User: The target is a hemerythrin-like domain-containing protein from Bacillota: MLWKETYALGVPLIDGQHKELFSRVEAFFQVLRSKDTWEEKIPKLNETLEFMKGYVVEHFRDEEEYQKRINYPGYEAHEQIHSSMVQYVLEVSKEFEEAADNSEKLMQQFGGKLLAWLINHVAAEDQRIADYAKKEGGKVNGR
The starting design is a 64-residue minibinder: MVEEFIERARRLFKKYGESESSFNIMANIIGEFLENASKKYSEAEQRRLADELLDALDELLEQQ

The predicted pose of the binder on its target:
């Protein structure tokens, strides 16, 4: 499993959603690398795209609510990163529906961007949020 | 860090790169990382992310 316990923020809802996202990305690549014909892969890949279009919006909303709750100063920059990823998923989904040719290359590119983005997001960007929360809760006067 | 990343990536391409599917997966993931890393992340974050990315690639490709 691509998920690591070191990715956990300590917020059960968000951590569970991150685990689900890693699981879905892993399954997406298993379909891409399988021995199935491209025609057999298409409906399975579409299933993941449709899931991702709804799930990332819900996940990002929950994550943004957490950021607001702790007064995370990087909220606006983080929200823009979320919005860009949502737009990317929507654009890829539309492009996949419209592309008769090269759709396998499109899905390989999407899968690569998605995994790289997810690791960067969870292991760096969201860790900045966790570090901020720990600093505010564990800060000692007289440093 | 770039030299260490390239060496680790080269080992993965040597290990998995005979498969066209595995080669394309690695190239796309590594390309995305290289495109964004220095623009968005501190040097410490870049080192961590490089390690996480290559570990994930190795695990992902070994599963099949």
């Amino acid at each position: 499993m691509l998920w690591k316990e070191t990715y956990a923020l300590g917020v059960p809802l968000i951590d569970g959603q991150h685990k689900e996202l890693f699981s879905r990305v892993e399954a997406f690549f298993q379909v891409l690398r399988s021995k199935d014909t491209w025609e057999e892969k298409i409906p399975k890949l579409n299933e993941t795209l449709e899931f991702m279009k709804g799930y990332v919006v819900e996940h990002f909303r929950d994550e943004e609510e957490y950021q607001k709750r702790i007064n995370y100063p990087g909220y606006e920059a983080h929200e823009q990163i979320h919005s860009s990823m949502v737009q990317y998923v929507l654009e890829v989904s539309k492009e996949f529906e419209e592309a008769a040719d090269n759709s396998e290359k499109l899905m390989q590119q999407f899968g690569g961007k998605l995994l790289a983005w997810l690791i960067n997001h969870v292991a760096a960007e969201d860790q900045r949020i966790a570090d901020y929360a720990k600093k505010e809760g564990g800060k000692v006067n007289g440093r | 860090m770039v030299e260490e990343f390239i060496e680790r990536a080269r080992r993965l391409f040597k290990k998995y790169g005979e498969s066209e599917s595995s080669f394309n997966i690695m190239a796309n993931i590594i390309g995305e990382f290289l495109e964004n890393a220095s623009k968005k992340y501190s040097e410490a974050e870049q080192r961590r992310l490089a390690d996480e990315l290559l570990d994930a690639l190795d695990e992902l490709l070994e599963q099949q």
How does it sit?

Advisor: Structures and outcomes here are computed, not measured, with each effect judged by comparing predicted interfaces.

On binder helix 2, Ile25 meets target Phe29 and Arg33, while Ile29 covers target Gly112 and Leu115. The binder's loop residue Tyr41 hydrogen-bonds to target Glu125. On helix 3, Leu49 and Leu53 lie along the target's Ala116 to Ala124 stretch, Glu52 and Asp55 pair with target Lys4, and Leu60 rests against target Leu2 and Phe29. This design is our first reference.

User: What happens with Asn24 to Asp, Glu45 to Gln and Leu60 to Glu in the binder?

Advisor: The design ranks far lower, and its placement is uncertain. Leu60's nonpolar patch probably suits a carboxylate poorly, but Glu45's salt bridge to target Arg128 and Asn24's hydrogen bond to target Gln108 are also at stake.

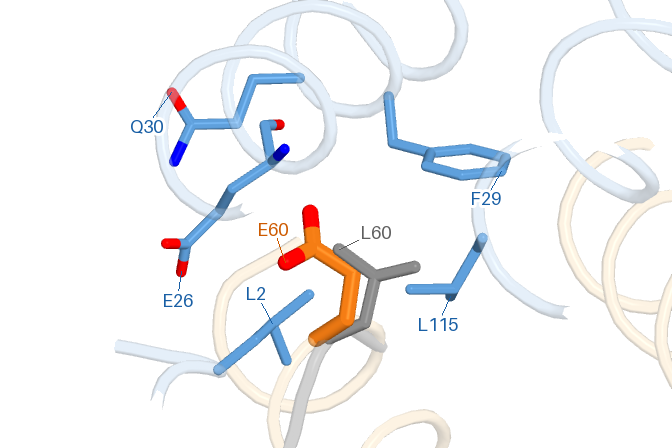
Leu60 to Glu overlaid on the reference pose near target Leu2 and Phe29, with the old side chain gray, the new orange and target residues blue. Each close-up shows one of several predicted models, with close polar atoms joined by dashes; the text goes by what most predictions agree on, which may be fewer bonds.

User: And Glu32 to Asp, Tyr41 to Met and Gln64 to Thr?

Advisor: These score below the reference. Asp32 pairs with target Lys113 and Thr64 hydrogen-bonds to target Arg33, but Met41 only grazes target Asn120. Losing tyrosine's broad ring contact and hydrogen bond may outweigh those gains.

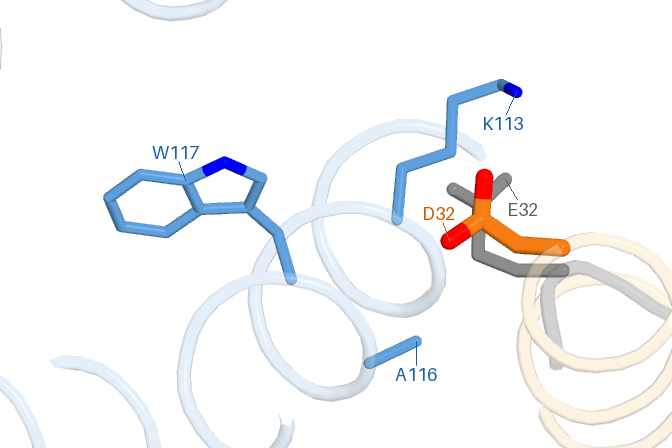
Glu32 to Asp beside target Lys113 and Ala116.

User: What about Ser21 to His, Lys40 to Arg and Glu45 to Gly?

Advisor: They are predicted to be very harmful, leaving no reliable pose. Glycine removes the salt bridge to target Arg128 and may loosen helix 3, while histidine could crowd target Leu32 and Arg33.

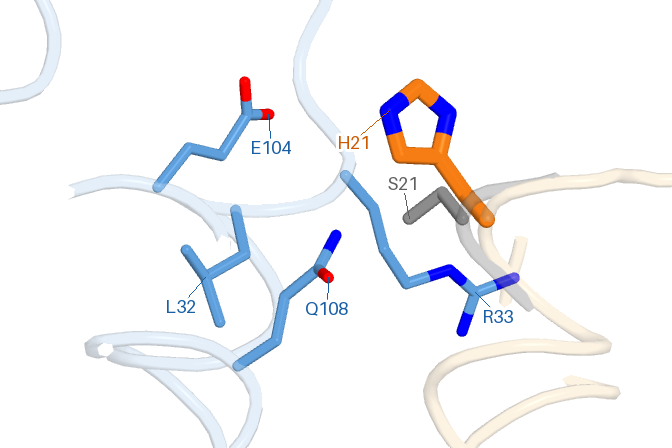
Ser21 to His near target Leu32 and Arg33.

User: Asn28 to Asp, Lys40 to His and Glu52 to Leu?

Advisor: The ranking is about level, so the reference stays. Leu52 still touches target Tyr7 but gives up glutamate's polar bonds. Asp28 hydrogen-bonds to target Gln108, and His40 keeps the backbone bond to target Arg128.

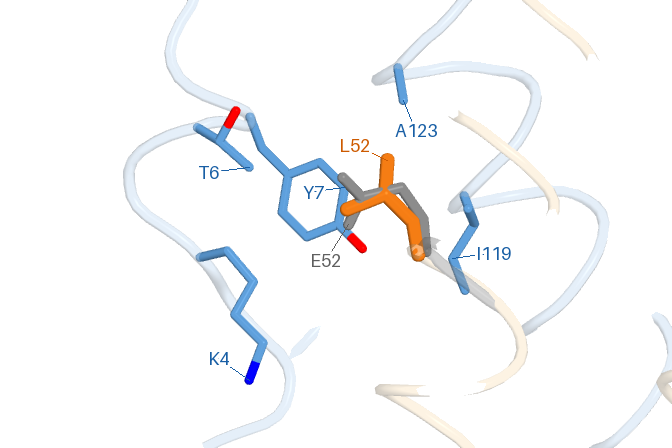
Glu52 to Leu near target Lys4 and Tyr7.

User: What does Glu52 to Ala do alone?

Advisor: It is predicted to be harmless, with no gain to carry forward. Binder positions 52 and 55 lose their salt bridges to target Lys4, but binder Glu59 forms one, which may compensate.

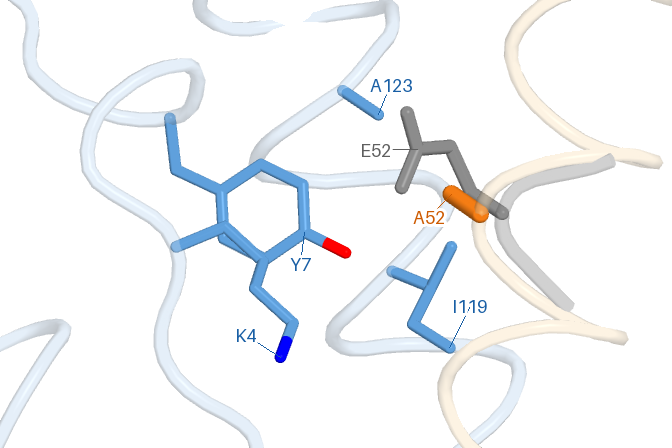
Glu52 to Ala near target Lys4 and Tyr7.

User: How about Phe33 to Leu, Glu59 to Asp and Leu60 to Glu?

Advisor: This round ranks far worse, without a dependable pose. Charge again replaces the leucine facing target Leu2 and Phe29, suggesting that this patch needs a hydrophobic partner, though neither round isolates that replacement.

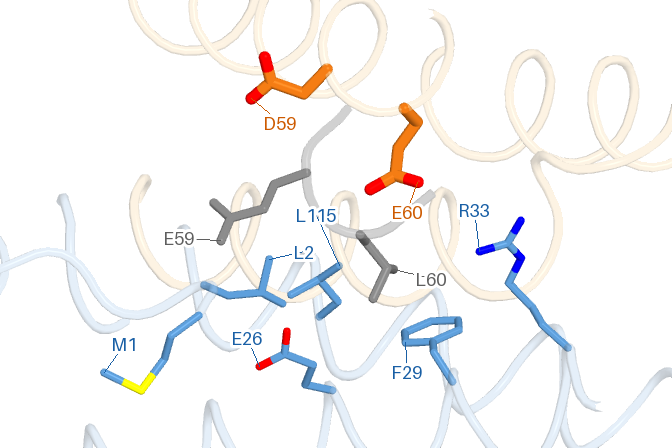
Leu60 to Glu and Glu59 to Asp overlaid on the reference pose near target Leu2, Glu26 and Phe29.

User: And Glu32 to Met by itself?

Advisor: It ranks lower. Both side chains lie against target Lys113 and Ala116, so the contacts don't explain it. A negative charge may simply suit the neighboring lysine better.

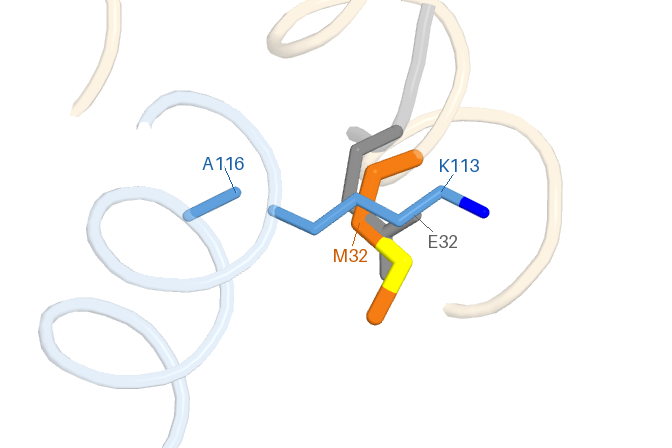
Glu32 to Met beside target Lys113 and Ala116.

User: Ile29 to Val, Lys40 to Asn and Leu60 to Ile?

Advisor: Together they rank higher and become the reference. Val29 and Asn40 preserve the earlier contacts, while Ile60 keeps leucine's and adds target Leu115, which binder Ala56 now also meets. A closer hydrophobic fit is plausible, although no replacement can take sole credit.

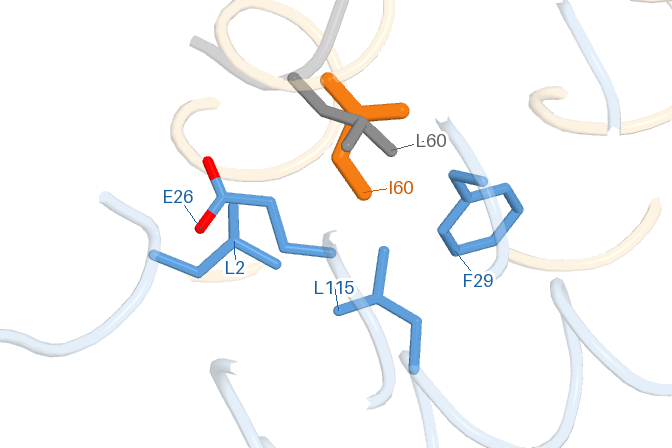
Leu60 to Ile among target Leu2, Phe29 and Leu115.

User: What about Leu61 to Arg?

Advisor: It scores far below the reference and cannot be placed reliably. Leu61 lies against target Arg33, so another arginine there probably brings charge repulsion.

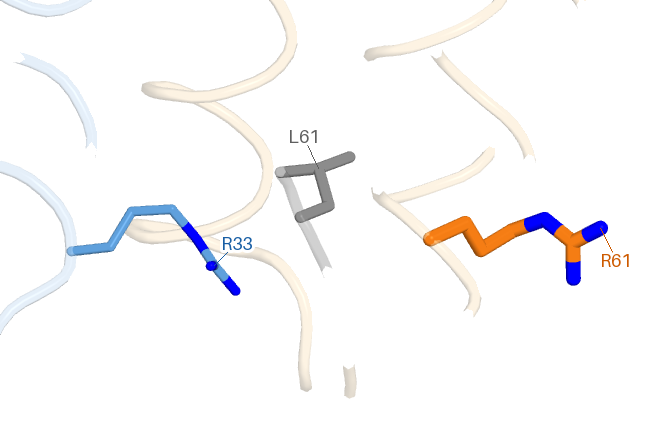
Leu61 to Arg overlaid on the reference pose beside target Arg33.

User: Glu20 to Asp, Val29 to Glu and Glu52 to Ala?

Advisor: These rank far lower, with an uncertain pose. Ala52 is tolerated in the starting design and Glu20 has no stable target contact, so suspicion falls on burying Glu29's charge against target Gly112 and Leu115.

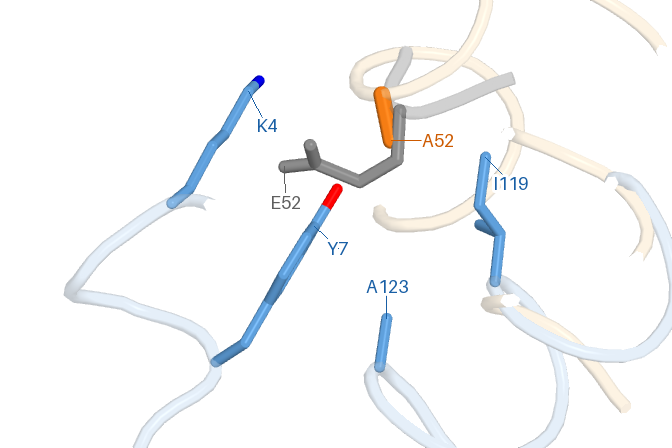
Glu52 to Ala overlaid on the reference pose near target Lys4 and Tyr7.

User: What does Glu7 to Arg do?

Advisor: It is predicted to be very helpful and joins the reference. Neither side chain, on binder helix 1, holds any lasting contact with the target. Elsewhere, Ile25 trades target Arg33 for Gln108, and binder Asn28 reaches target Gly112. Such shifts hardly explain the gain; altered charge balance within the acidic binder might.

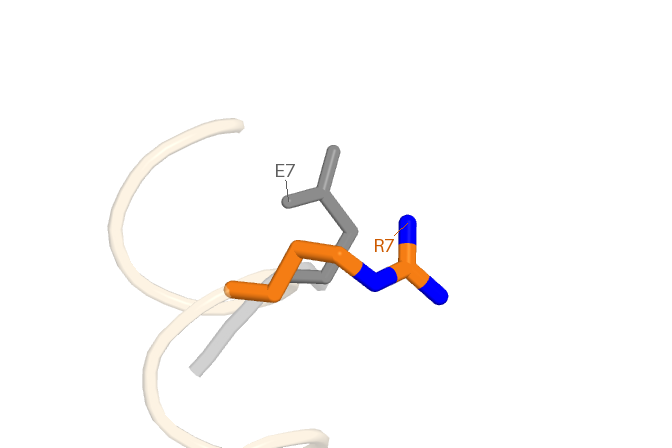
Glu7 to Arg, with no target residue close enough to draw.

User: Phe5 to Tyr, Ile6 to Val and Asp58 to Glu?

Advisor: The variant ranks worse. None of these positions engages the target steadily, yet binder Ser21 and Ile25 lose contact with target Gln108. The effect may be indirect, through the binder's own fold.

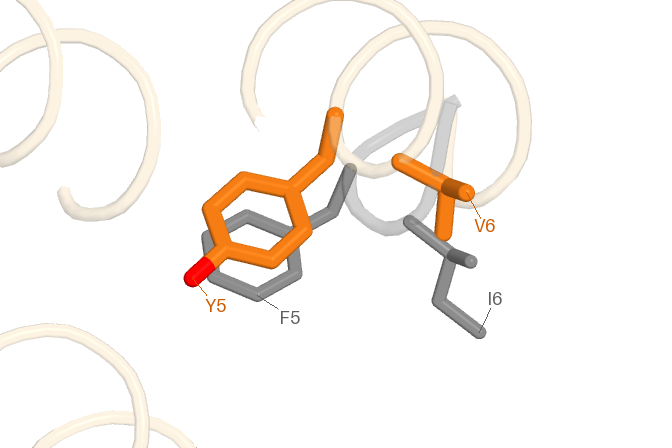
Phe5 to Tyr and Ile6 to Val, with no target residue within drawing range.

User: And Leu53 to Gln, Ala56 to Arg and Glu59 to Tyr?

Advisor: They score below the reference. All three make hydrogen bonds, but the pose shifts. Gln53 puts a polar group against target Ala116 and Ile119, while Arg56 gives up target Leu115 and approaches the target's positive Lys4. Those mismatches may outweigh the added bonds.

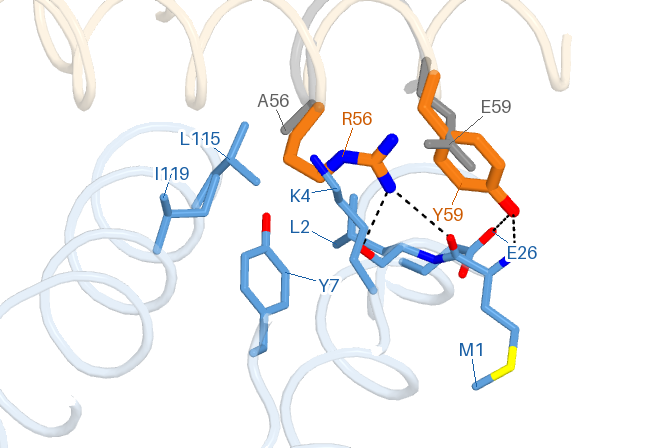
Ala56 to Arg and Glu59 to Tyr near target Met1, Leu2, Lys4 and Glu26.

User: Lys14 to Arg, Asn28 to Asp and Asn40 to His?

Advisor: This combination ranks far lower. Asp28 loses asparagine's close fit against target Gln109 and Gly112, and binder Ser21 and Asn24 lose hydrogen bonds to target Gln108. His40 keeps its backbone bond and Arg14 stays off the interface. Helix 2 may sit more loosely, but the cause is unresolved.

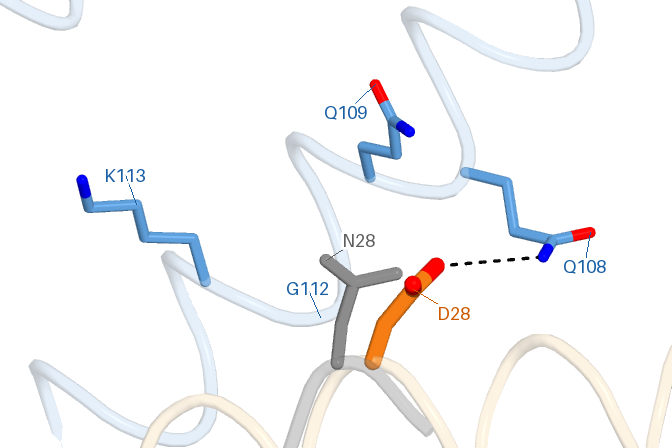
Asn28 to Asp near target Gln108, Gln109 and Gly112.

User: How about Ile25 to Leu, Arg48 to Thr and Glu52 to Pro?

Advisor: They are predicted to be very harmful. Leu25 keeps target Phe29 but loses Gln108, Thr48 lacks arginine's hydrogen bond to the backbone of target Ala123, and Pro52 only brushes target Tyr7 and Ile119. Since alanine and leucine are tolerated at position 52 in earlier rounds, proline may do its damage by distorting helix 3.

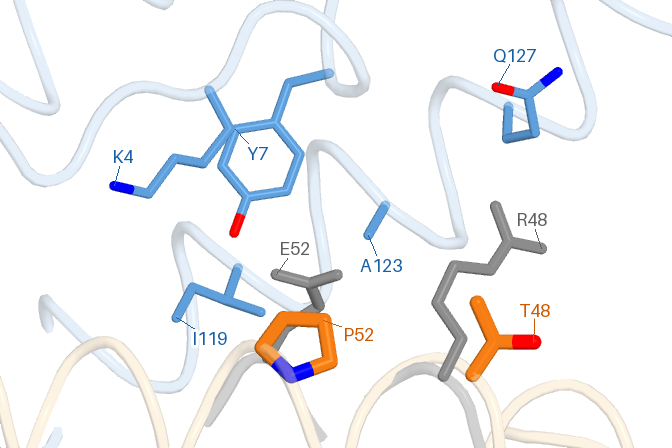
Glu52 to Pro and Arg48 to Thr near target Lys4, Tyr7 and Ala123.

User: Phe23 to Gln, Asn28 to Asp and Ala50 to Gly?

Advisor: This set scores above the reference and replaces it. None of the new residues contacts the target consistently, but binder Glu18 now pairs with target Arg33, binder Ser22 hydrogen-bonds to target Gln108, and binder Ile25 leaves target Phe29 for Lys105. Helix 2 seems to settle differently. Asp28 appears in level, far worse and better variants, so its companions probably matter.

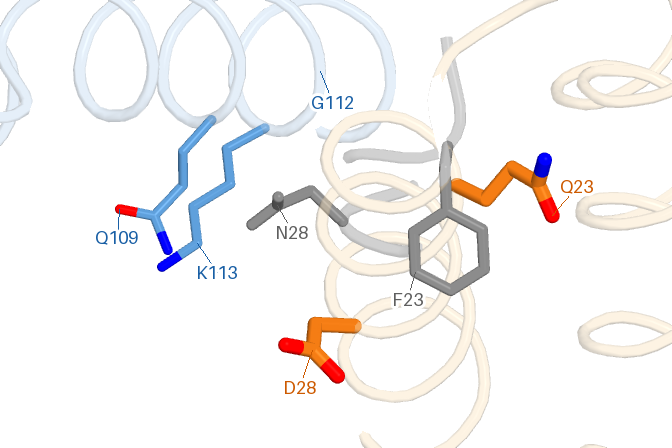
Asn28 to Asp and Phe23 to Gln, shown with target Gln109, Gly112 and Lys113.

User: What happens with Ser21 to Gln, Glu52 to Met and Ile60 to Trp?

Advisor: The result ranks far worse. Trp60 reaches more of the target and hydrogen-bonds to its Glu26, but binder Ala56 loses target Leu115, suggesting that the bulky ring displaces helix 3. Met52 also gives up the bonds to target Lys4 and Tyr7, while Gln21 only skims the surface.

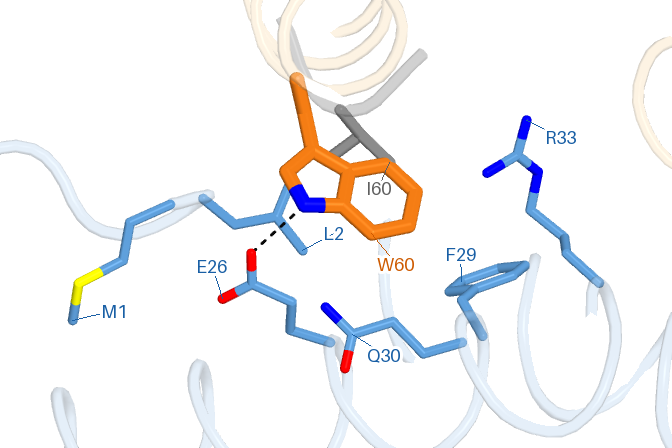
Ile60 to Trp near target Leu2, Glu26 and Phe29, with the earlier binder overlaid on the new pose.

User: And Leu61 to Tyr?

Advisor: It ranks about level, and the reference keeps leucine. Tyr61 retains the contacts with target Arg33 and adds target Phe29, while binder Ile60 loses its backbone bond to that arginine. The changes may offset each other.

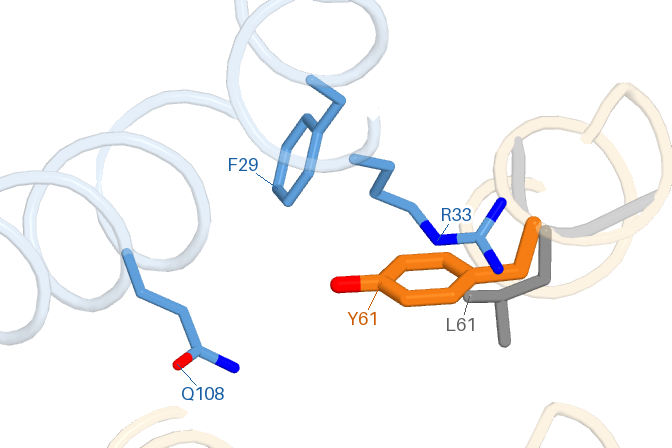
Leu61 to Tyr beside target Phe29 and Arg33.

User: Which design is best overall?

Advisor: The current reference, which ranks far above the start and has a confidently predicted interface: MVEEFIRRARRLFKKYGESESSQNIMADVIGEFLENASKNYSEAEQRRLGDELLDALDEILEQQ
It carries Glu7 to Arg, Phe23 to Gln, Asn28 to Asp, Ile29 to Val, Lys40 to Asn, Ala50 to Gly and Leu60 to Ile.

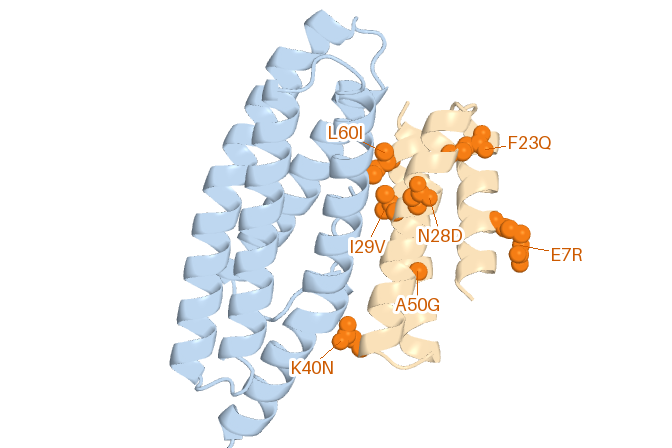
The final complex, with the target pale blue, the binder pale orange and side chains that differ from the start as orange spheres.

User: What does this target want from a binder?

Advisor: The predictions favor modest hydrophobic side chains along the target's Gly112 to Ala124 stretch, supplied by binder Val29, Leu49, Leu53 and Ala56, with Ile60 against target Leu2 and Phe29. Around these, they favor a hydrogen-bonding ring at binder position 41, an acid at 32 facing target Lys113, and an uncharged residue at 61 beside target Arg33. Binder Glu52 pairs with target Lys4 but appears replaceable by alanine or leucine. Positions off the interface matter too, as binder Arg7 shows.

They disfavor arginine at 61 and, on the less direct evidence of combined replacements, charge at 29 or 60, great bulk at 60, and proline within helix 3.